The target is a response regulator transcription factor of the LytR/AlgR family from Shouchella, or possibly one domain of it. The binding site consists mostly of strands, with a few loop residues, and mixes charged, polar and hydrophobic side chains.

Target sequence: MKIHVSKNRLFVIKRNQMVVISLNELLYIERIGSRSLIQTCTRMVEVNLSLKQISETLPNNFVRSHKSFIINKERIIEINTLNTNTVECVFEGDKSALLTKNNVDILFS

Starting nanobody: QVQLVESGGGLVQPGRSLRLSCAASGYTVEEYYTAWYRQAPGKQRELVASILHDGETAYADSVKGRFTISRDNGKNTVYLQMNSLKPEDTAVYYCNVPSSGYWGQGTQVTVSS

This is the structural model for those sequences.
Amino acid sequence: MKIHVSKNRLFVIKRNQMVVISLNELLYIERIGSRSLIQTCTRMVEVNLSLKQISETLPNNFVRSHKSFIINKERIIEINTLNTNTVECVFEGDKSALLTKNNVDILFS
Amino acid sequence: QVQLVESGGGLVQPGRSLRLSCAASGYTVEEYYTAWYRQAPGKQRELVASILHDGETAYADSVKGRFTISRDNGKNTVYLQMNSLKPEDTAVYYCNVPSSGYWGQGTQVTVSS
């Protein structure tokens, strides 16, 4: 399985199909077991790649916010404090991901 | 599709304990990020505790040291052990898979003398 980013789209290339995801619609990516789950406005796409591998292909608005999350900082609706080290980033559809506070400055860059 | 059923709430006196349960179907608690939230009347819903796929936990500062999130993969269930309960812990408690965006009815916890 390979991924490729071109012209604001993420291409997930599988053995018998190619899934095309608009980066504008991508909310965040979450680690699930040994796989990654790409969350969009309309669907979820599982990929057999690490967050590190995926992050290396994405533009700068995608932030490795936590060991288990990559977020699209342009799609965050609300940020809520959990504790001194962690905040919750809320996205449309009541979905959320975590961000460690040592990464908060990246949201403003 | 994900279904989550919370139970174990009730009315208790300050200083007592409760254990909440979240029975899951449609997903595997071992693989997914699961969290407990709470909402008191007139307040926004707040994240209380979380457990990641690798078992790492995190807690809101207001409950740290008193609440413990855990899971039993064999029963596909996530728990919230609430010790040393205070009146400010009064709320409806929800378990949730944050990636699902779906919320159940929750379970009421009332801490009052």

Numbering runs sequentially along each chain, not by an antibody scheme. All structures and effects come from comparing computer predictions, and none is measured. Each variant is built on and compared with the parent, the best design up to that point.

## Position 33 in CDR1

The binder's Y33 rests against target F69 and L98. Does Y33R strengthen or weaken the complex?

It is predicted to strengthen it, and this variant becomes the parent. Arginine keeps the contact with F69, forms a salt bridge with target E30 and hydrogen-bonds to the backbone of target S96. The gain probably comes from pairing a long, partly nonpolar side chain with a charged tip.

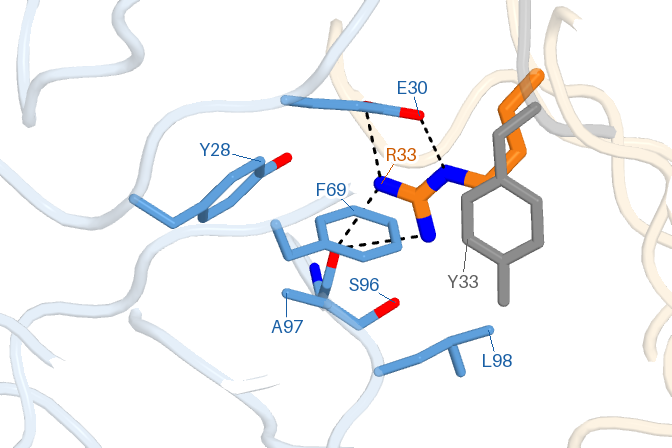
Y33R near target E30, F69 and S96, with the old side chain gray, the new one orange and target residues blue. In every panel, a dashed line is a polar contact in that particular model; a bond that most other predictions lack is treated as absent in the text.

## Position 53 in CDR2

Binder H53 lies against target R31 and I32 and hydrogen-bonds to the G33 backbone. Which way does H53D move binding, if at all?

Predicted binding hardly moves, so the parent stays. Aspartate keeps those contacts and adds a salt bridge with R31, while binder L52 loses target F69. An exposed salt bridge may barely repay the cost of shedding water.

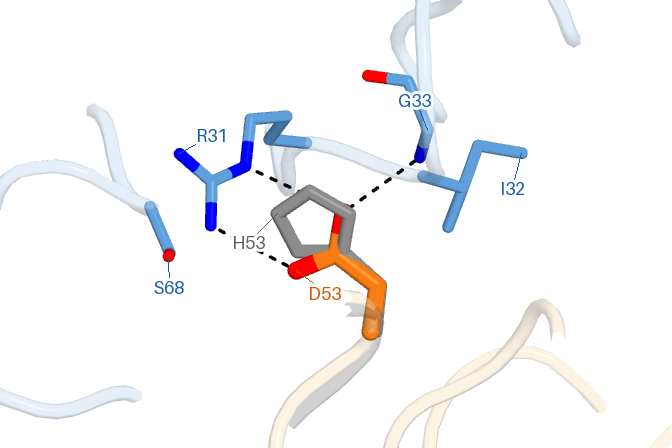
H53D with target R31, I32, G33 and S68.

## CDR2 and CDR3 together

Binder L52 touches target F69, while the backbones of binder Y59, P98 and S99 hydrogen-bond to target N83, Y28 and Q39, respectively. Is L52F/Y59M/P98I/S99R deleterious?

Yes, in the prediction, and it is dropped. F52 additionally reaches target L98 and M59 keeps its backbone bond, but I98 and R99 lose theirs. Larger side chains may hold CDR3 away from the target, though no mutation is isolated.

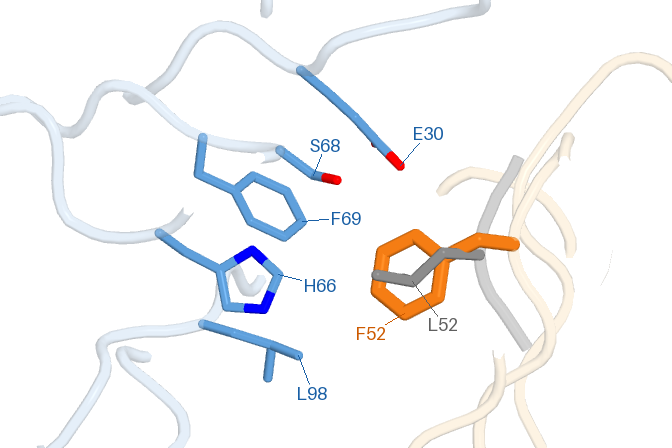
L52F with target H66, F69 and L98.

## Positions 52, 54, 59 and 99

Binder D54 pairs with target K67, and binder L52, Y59 and S99 contact target F69, N83 and Q39. Does L52R/D54E/Y59F/S99K tighten or loosen the complex?

The modelled complex is much weaker, and the parent stands. R52 trades F69 for polar contacts, including target E30, and E54 leaves K67 for target G33. K99 touches target M44 instead of bonding to Q39. The new contacts apparently fail to replace the old.

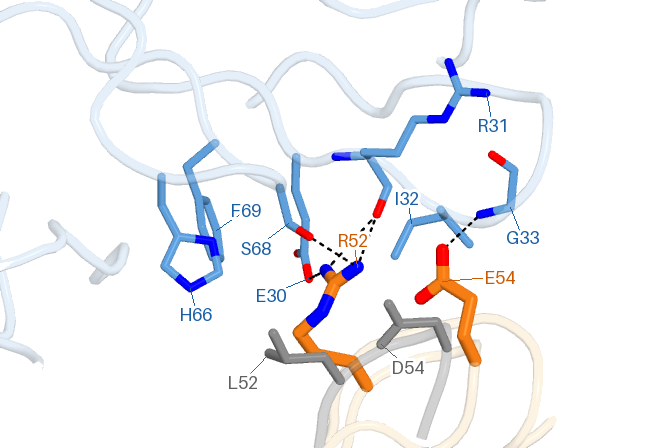
L52R/D54E near target E30, R31, G33 and F69.

## Positions 58, 98 and 99

Binder A58 only grazes target L82, and binder P98 and S99 make backbone bonds to target Y28 and Q39. In which direction does A58Y/P98G/S99G shift binding?

Upward: predicted binding improves, and all three mutations carry forward. Y58 hydrogen-bonds to target H66 and leans on target L98. Both glycines bond through their backbones to Y28, and G99 also pairs with the target S96 backbone. Tyrosine plausibly fills spare room while glycine lets CDR3 settle closer, but their shares cannot be separated.

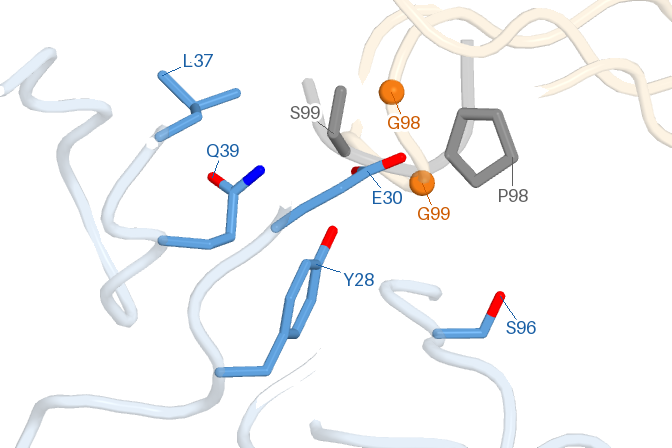
P98G/S99G with target Y28, Q39 and S96.

## Positions 52, 59 and 100

Binder L52 now touches target F69 and L98, binder Y59 bonds to target N83, and binder S100 skims the surface. Does L52R/Y59F/S100G harm binding?

Yes, the predicted harm is large, and the variant is discarded. The model cannot place it reliably, so its contacts are unknown. A charge on this hydrophobic patch is one suspect, but both L52R variants also carry Y59F.

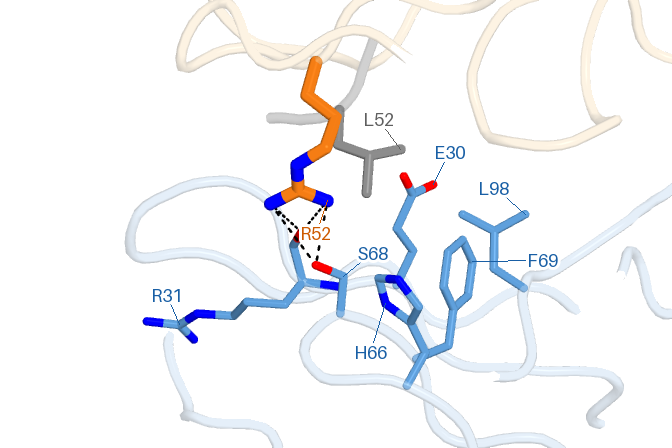
L52R with target E30, F69 and L98.

## Position 34 in CDR1

Binder T34 has no lasting contact with the target. Does T34S strengthen or weaken the complex?

Neither, by the prediction, and threonine stays. Serine also makes no contact, which likely explains the indifference, although the bonds from binder H53 and D54 to target S68 and K67 disappear.

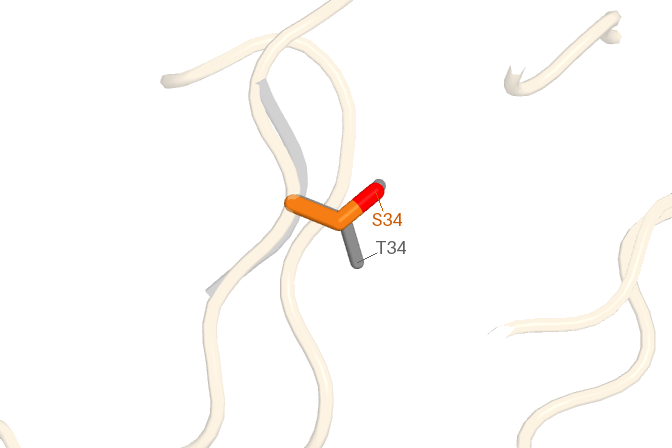
T34S, with no target residue close enough to draw.

## Position 100 in CDR3

Binder S100 brushes target Y28, Q39, M44, D94 and K95. Which way does S100G alone move binding?

There is no clear computed shift, so the parent is unchanged. Glycine skims target G93 to K95, and binder G98 gains a backbone bond to Q39, while the bonds to target S68 and K67 from binder H53 and D54 lapse. The serine side chain seems dispensable.

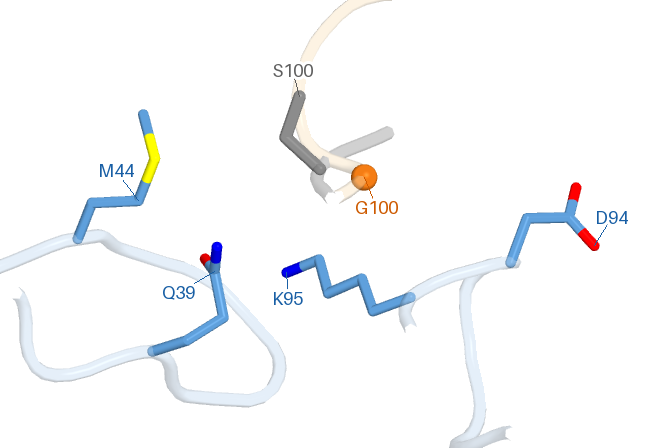
S100G with target Q39, M44, D94 and K95.

## Position 56 and CDR3

Binder E56 forms a salt bridge with target K67, binder G98 bonds to target Y28, and binder S100 and G101 make only glancing contact. Is E56L/G98D/S100F/G101T deleterious?

Yes, severely so in the prediction, and it is set aside. No dependable binding arrangement emerges. Leucine cannot form the salt bridge, and added bulk may crowd CDR3, but the cause is unresolved.

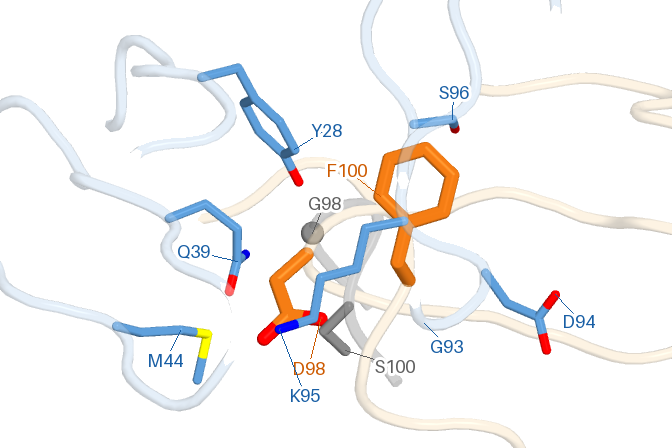
G98D/S100F overlaid on the parent's pose, near target Y28, Q39 and K95.

## Positions 33, 52, 58 and 100

Binder R33 engages target Y28, E30, F69 and S96. Binder L52 and Y58 share target L98, Y58 bonds to target H66, and binder S100 is peripheral. Does R33Y/L52F/Y58N/S100G strengthen or weaken the complex?

It is expected to weaken it greatly and is not kept. Y33 retains only F69, F52 lies against target H66, S68 and L98, and N58 turns to target N83 and T86. With S100G neutral alone, the other three are the likelier causes, especially the loss of arginine's polar bonds.

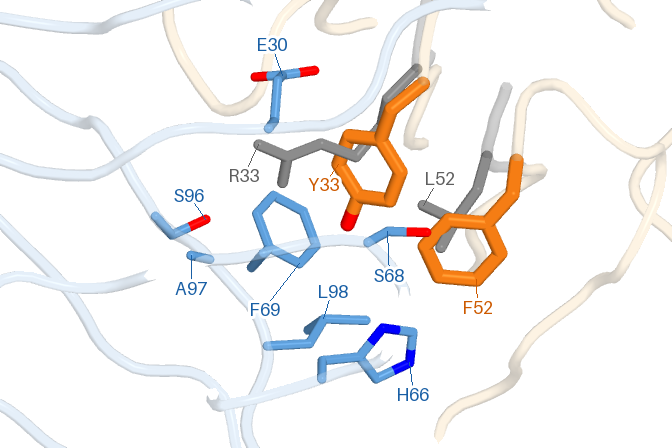
R33Y/L52F with target E30, H66, F69 and L98.

## Positions 32, 58 and 99

Binder Y32 touches target I32 and L37 and hydrogen-bonds to target E46. Binder Y58 contacts target H66 and L98, and binder G99 bonds to target Y28 and S96. Where does Y32E/Y58D/G99D take binding?

Steeply downward in the prediction, leaving the parent in place. The model finds no trustworthy pose. Two aromatic rings are gone, and the new acids may be repelled by target E30 and E46.

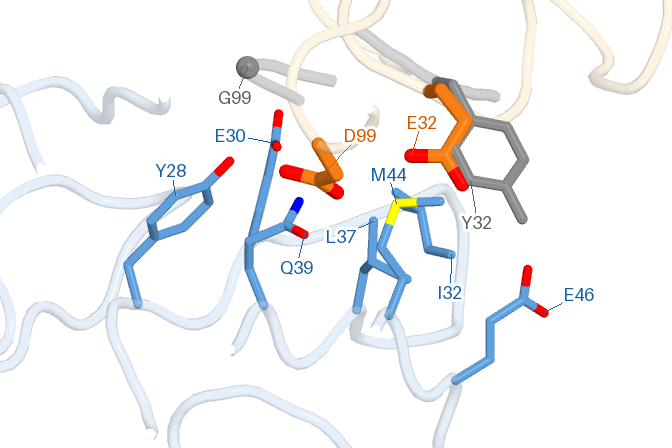
Y32E/G99D overlaid on the parent's pose, near target Y28, E30, I32 and E46.

## An aromatic ring at 33

Binder R33 combines packing against target E30 and F69 with a salt bridge and hydrogen bonds. Is R33F detrimental?

Yes, predicted binding falls sharply, and arginine stays. Phenylalanine still touches E30 and F69 but makes none of the polar bonds, and binder L52 and H53 also lose contacts. This single mutation suggests that packing alone is insufficient here.

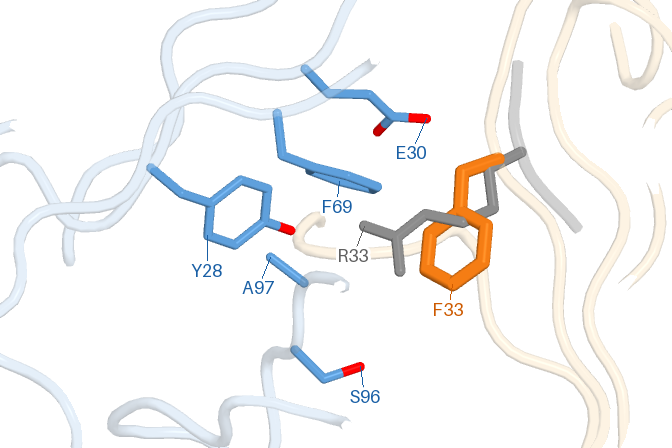
R33F with target Y28, E30, F69 and S96.

## Changes in all three CDRs

Binder T28 has no stable target contact, binder E56 pairs with target K67, and binder S100 and G101 graze the area around target K95. Does T28P/E56D/S100G/G101T strengthen or weaken the complex?

The model has it strengthening the complex, and this becomes the parent. P28 stays clear of the target, D56 keeps the salt bridge, and G100 and T101 touch only lightly. Binder G98 gains a backbone bond to target Q39, as it does with the neutral S100G, while binder E31 loses its salt bridge to target R35. The contacts do not explain the gain.

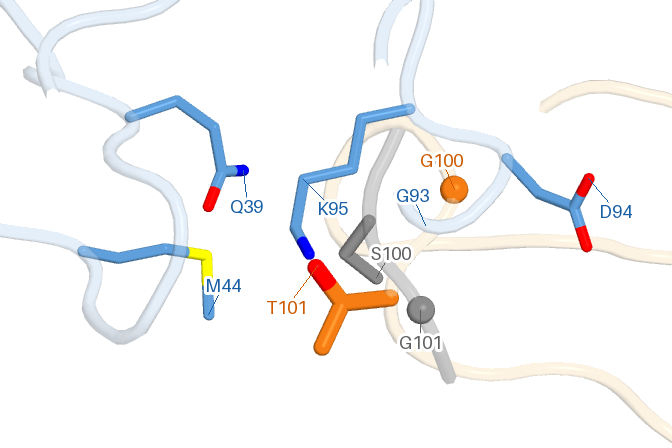
S100G/G101T with target Q39, M44, D94 and K95.

## Positions 27, 33 and 102

Binder Y27 brushes target L37 and M44, binder Y102 rests on M44, and binder R33 holds its network around target E30. Which way does Y27W/R33Q/Y102I move binding?

Computed binding deteriorates greatly, and the variant is dropped. W27 settles on M44 while I102 loses it, and Q33 keeps just a hydrogen bond to E30. This fits a need for arginine's charge and reach, though the other mutations may contribute.

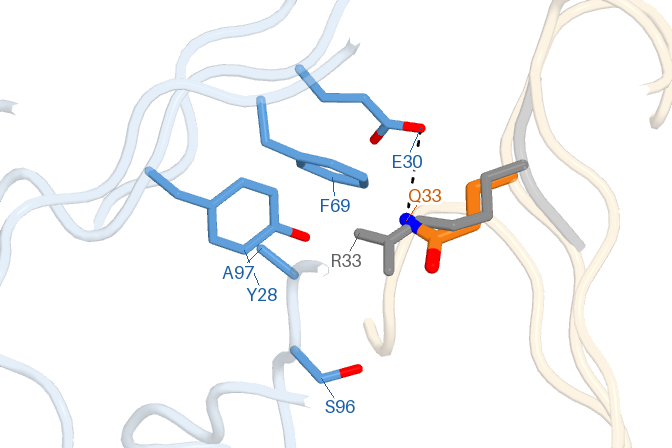
R33Q with target Y28, E30, F69 and S96.

## Positions 27, 31 and 100

Binder Y27, E31 and G100 make only faint contact, near target M44, R35 and D94, respectively. Is Y27A/E31Q/G100Y deleterious?

Yes, according to the prediction, so the parent remains. A27 loses contact and Q31 only brushes target I32. Y100 lies along target D94 to S96, but binder Y32 loses target I32 and E46. Changes at the rim may unsettle more useful neighbors.

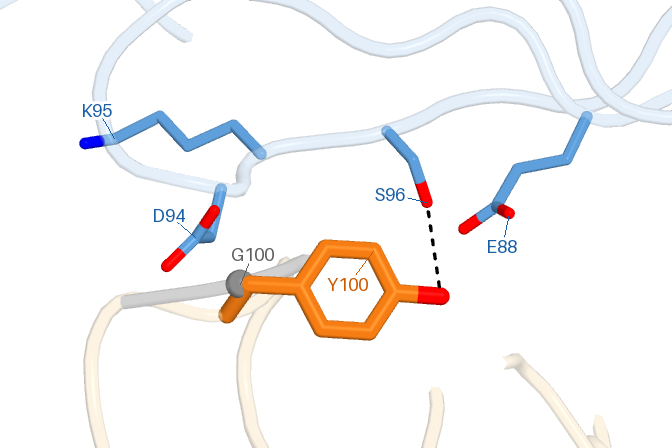
G100Y with target E88, D94, K95 and S96.

## Positions 32, 52, 58 and 102

Binder Y32 contacts target I32 and E46, binder L52 covers target F69 and L98, binder Y58 bonds to target H66, and binder Y102 touches target M44. Does Y32D/L52Y/Y58F/Y102N tighten or loosen the complex?

It is predicted to loosen it drastically and is not adopted. Its placement is too uncertain to read contacts. F58 lacks the hydroxyl for H66 and D32 could repel E46, but neither is tested alone.

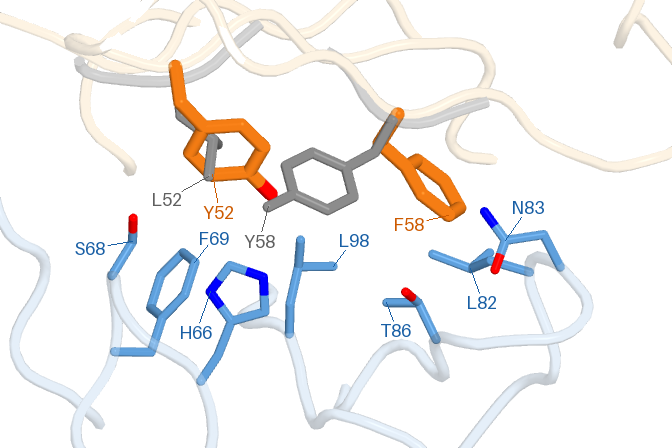
L52Y/Y58F with target H66, F69 and L98.

## Positions 32, 52 and 56

Binder Y32 contacts target I32 and E46, binder L52 sits on target F69 and L98, and binder D56 pairs with target K67. In which direction does Y32R/L52P/D56P shift binding?

Far downward in the model, with no convincing pose, and the parent holds. Two prolines could distort CDR2 and would remove an acid facing K67, so the effect of R32 itself is unknown.

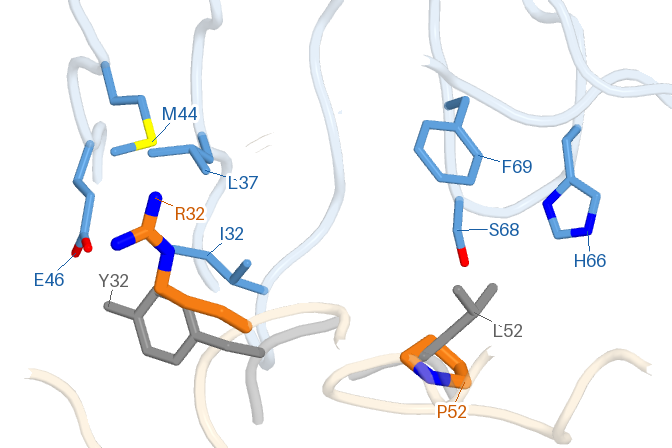
Y32R/L52P overlaid on the parent's pose, near target I32, E46 and F69.

## Positions 53, 59 and 100

Binder H53 lies along target R31 to G33, binder Y59 bonds to target N83, and binder G100 skims target G93 to K95. Does H53Y/Y59N/G100E harm binding?

Yes, the predicted loss is large, and it is not kept. Y53 keeps the packing but hydrogen-bonds to R31 instead of G33, and N59 keeps its backbone bond. E100 makes no lasting contact, and CDR3 loses backbone bonds to target Q39 and S96. Repulsion between E100 and target D94 is one possible reason.

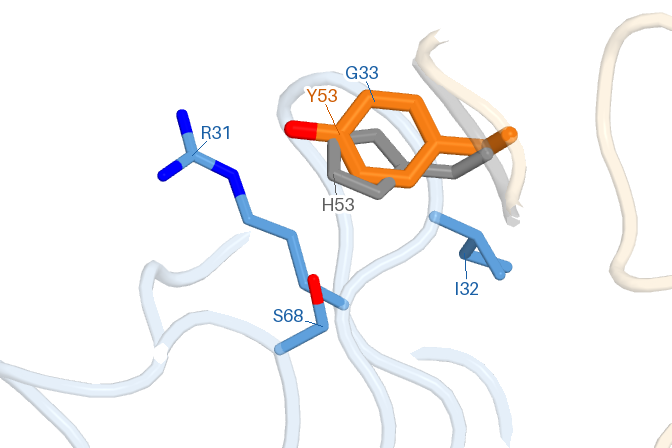
H53Y with target R31, I32, G33 and S68.

## What the target wants

The best design carries T28P/Y33R/E56D/A58Y/P98G/S99G/S100G/G101T. It is predicted to bind far better than the starting nanobody, with a confidently modelled interface.

Final sequence: QVQLVESGGGLVQPGRSLRLSCAASGYPVEEYRTAWYRQAPGKQRELVASILHDGDTYYADSVKGRFTISRDNGKNTVYLQMNSLKPEDTAVYYCNVGGGTYWGQGTQVTVSS

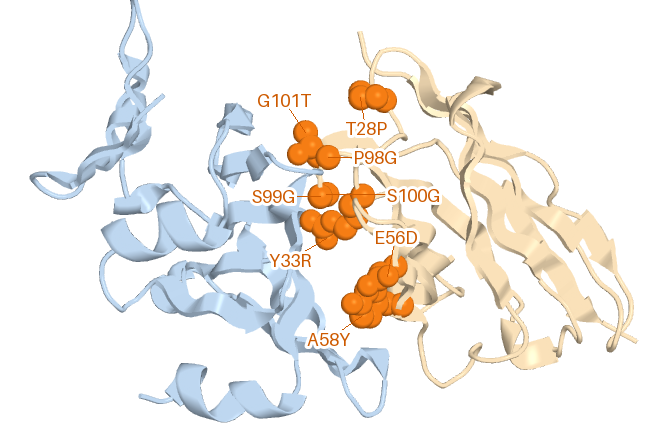
The final complex, with the target pale blue, the binder pale orange and side chains that differ from the start as orange spheres.

The predictions most clearly favor arginine at binder position 33, bridging to target E30 while lying against F69. With support only from combined mutations, they favor leucine at 52 for target F69 and L98, tyrosine at 58 for H66 and L98, and tyrosines at 32 and 102 for I32, E46 and M44. They also favor acids at binder 54 and 56 facing target K67, and glycines at 98 and 99 whose backbones reach target Y28, Q39 and S96.

The binder's framework, never varied, completes the modelled interface: Y37 and L47 meet target E88, R45 and W103 meet target D94, and D61 meets target L82 to T84. Binder 53 accepts histidine or aspartate, and 34 threonine or serine.

The predictions argue against replacing binder R33. More tentatively, they disfavor charge or bulk at 52, charge at 32, and large or acidic side chains at 98 to 100.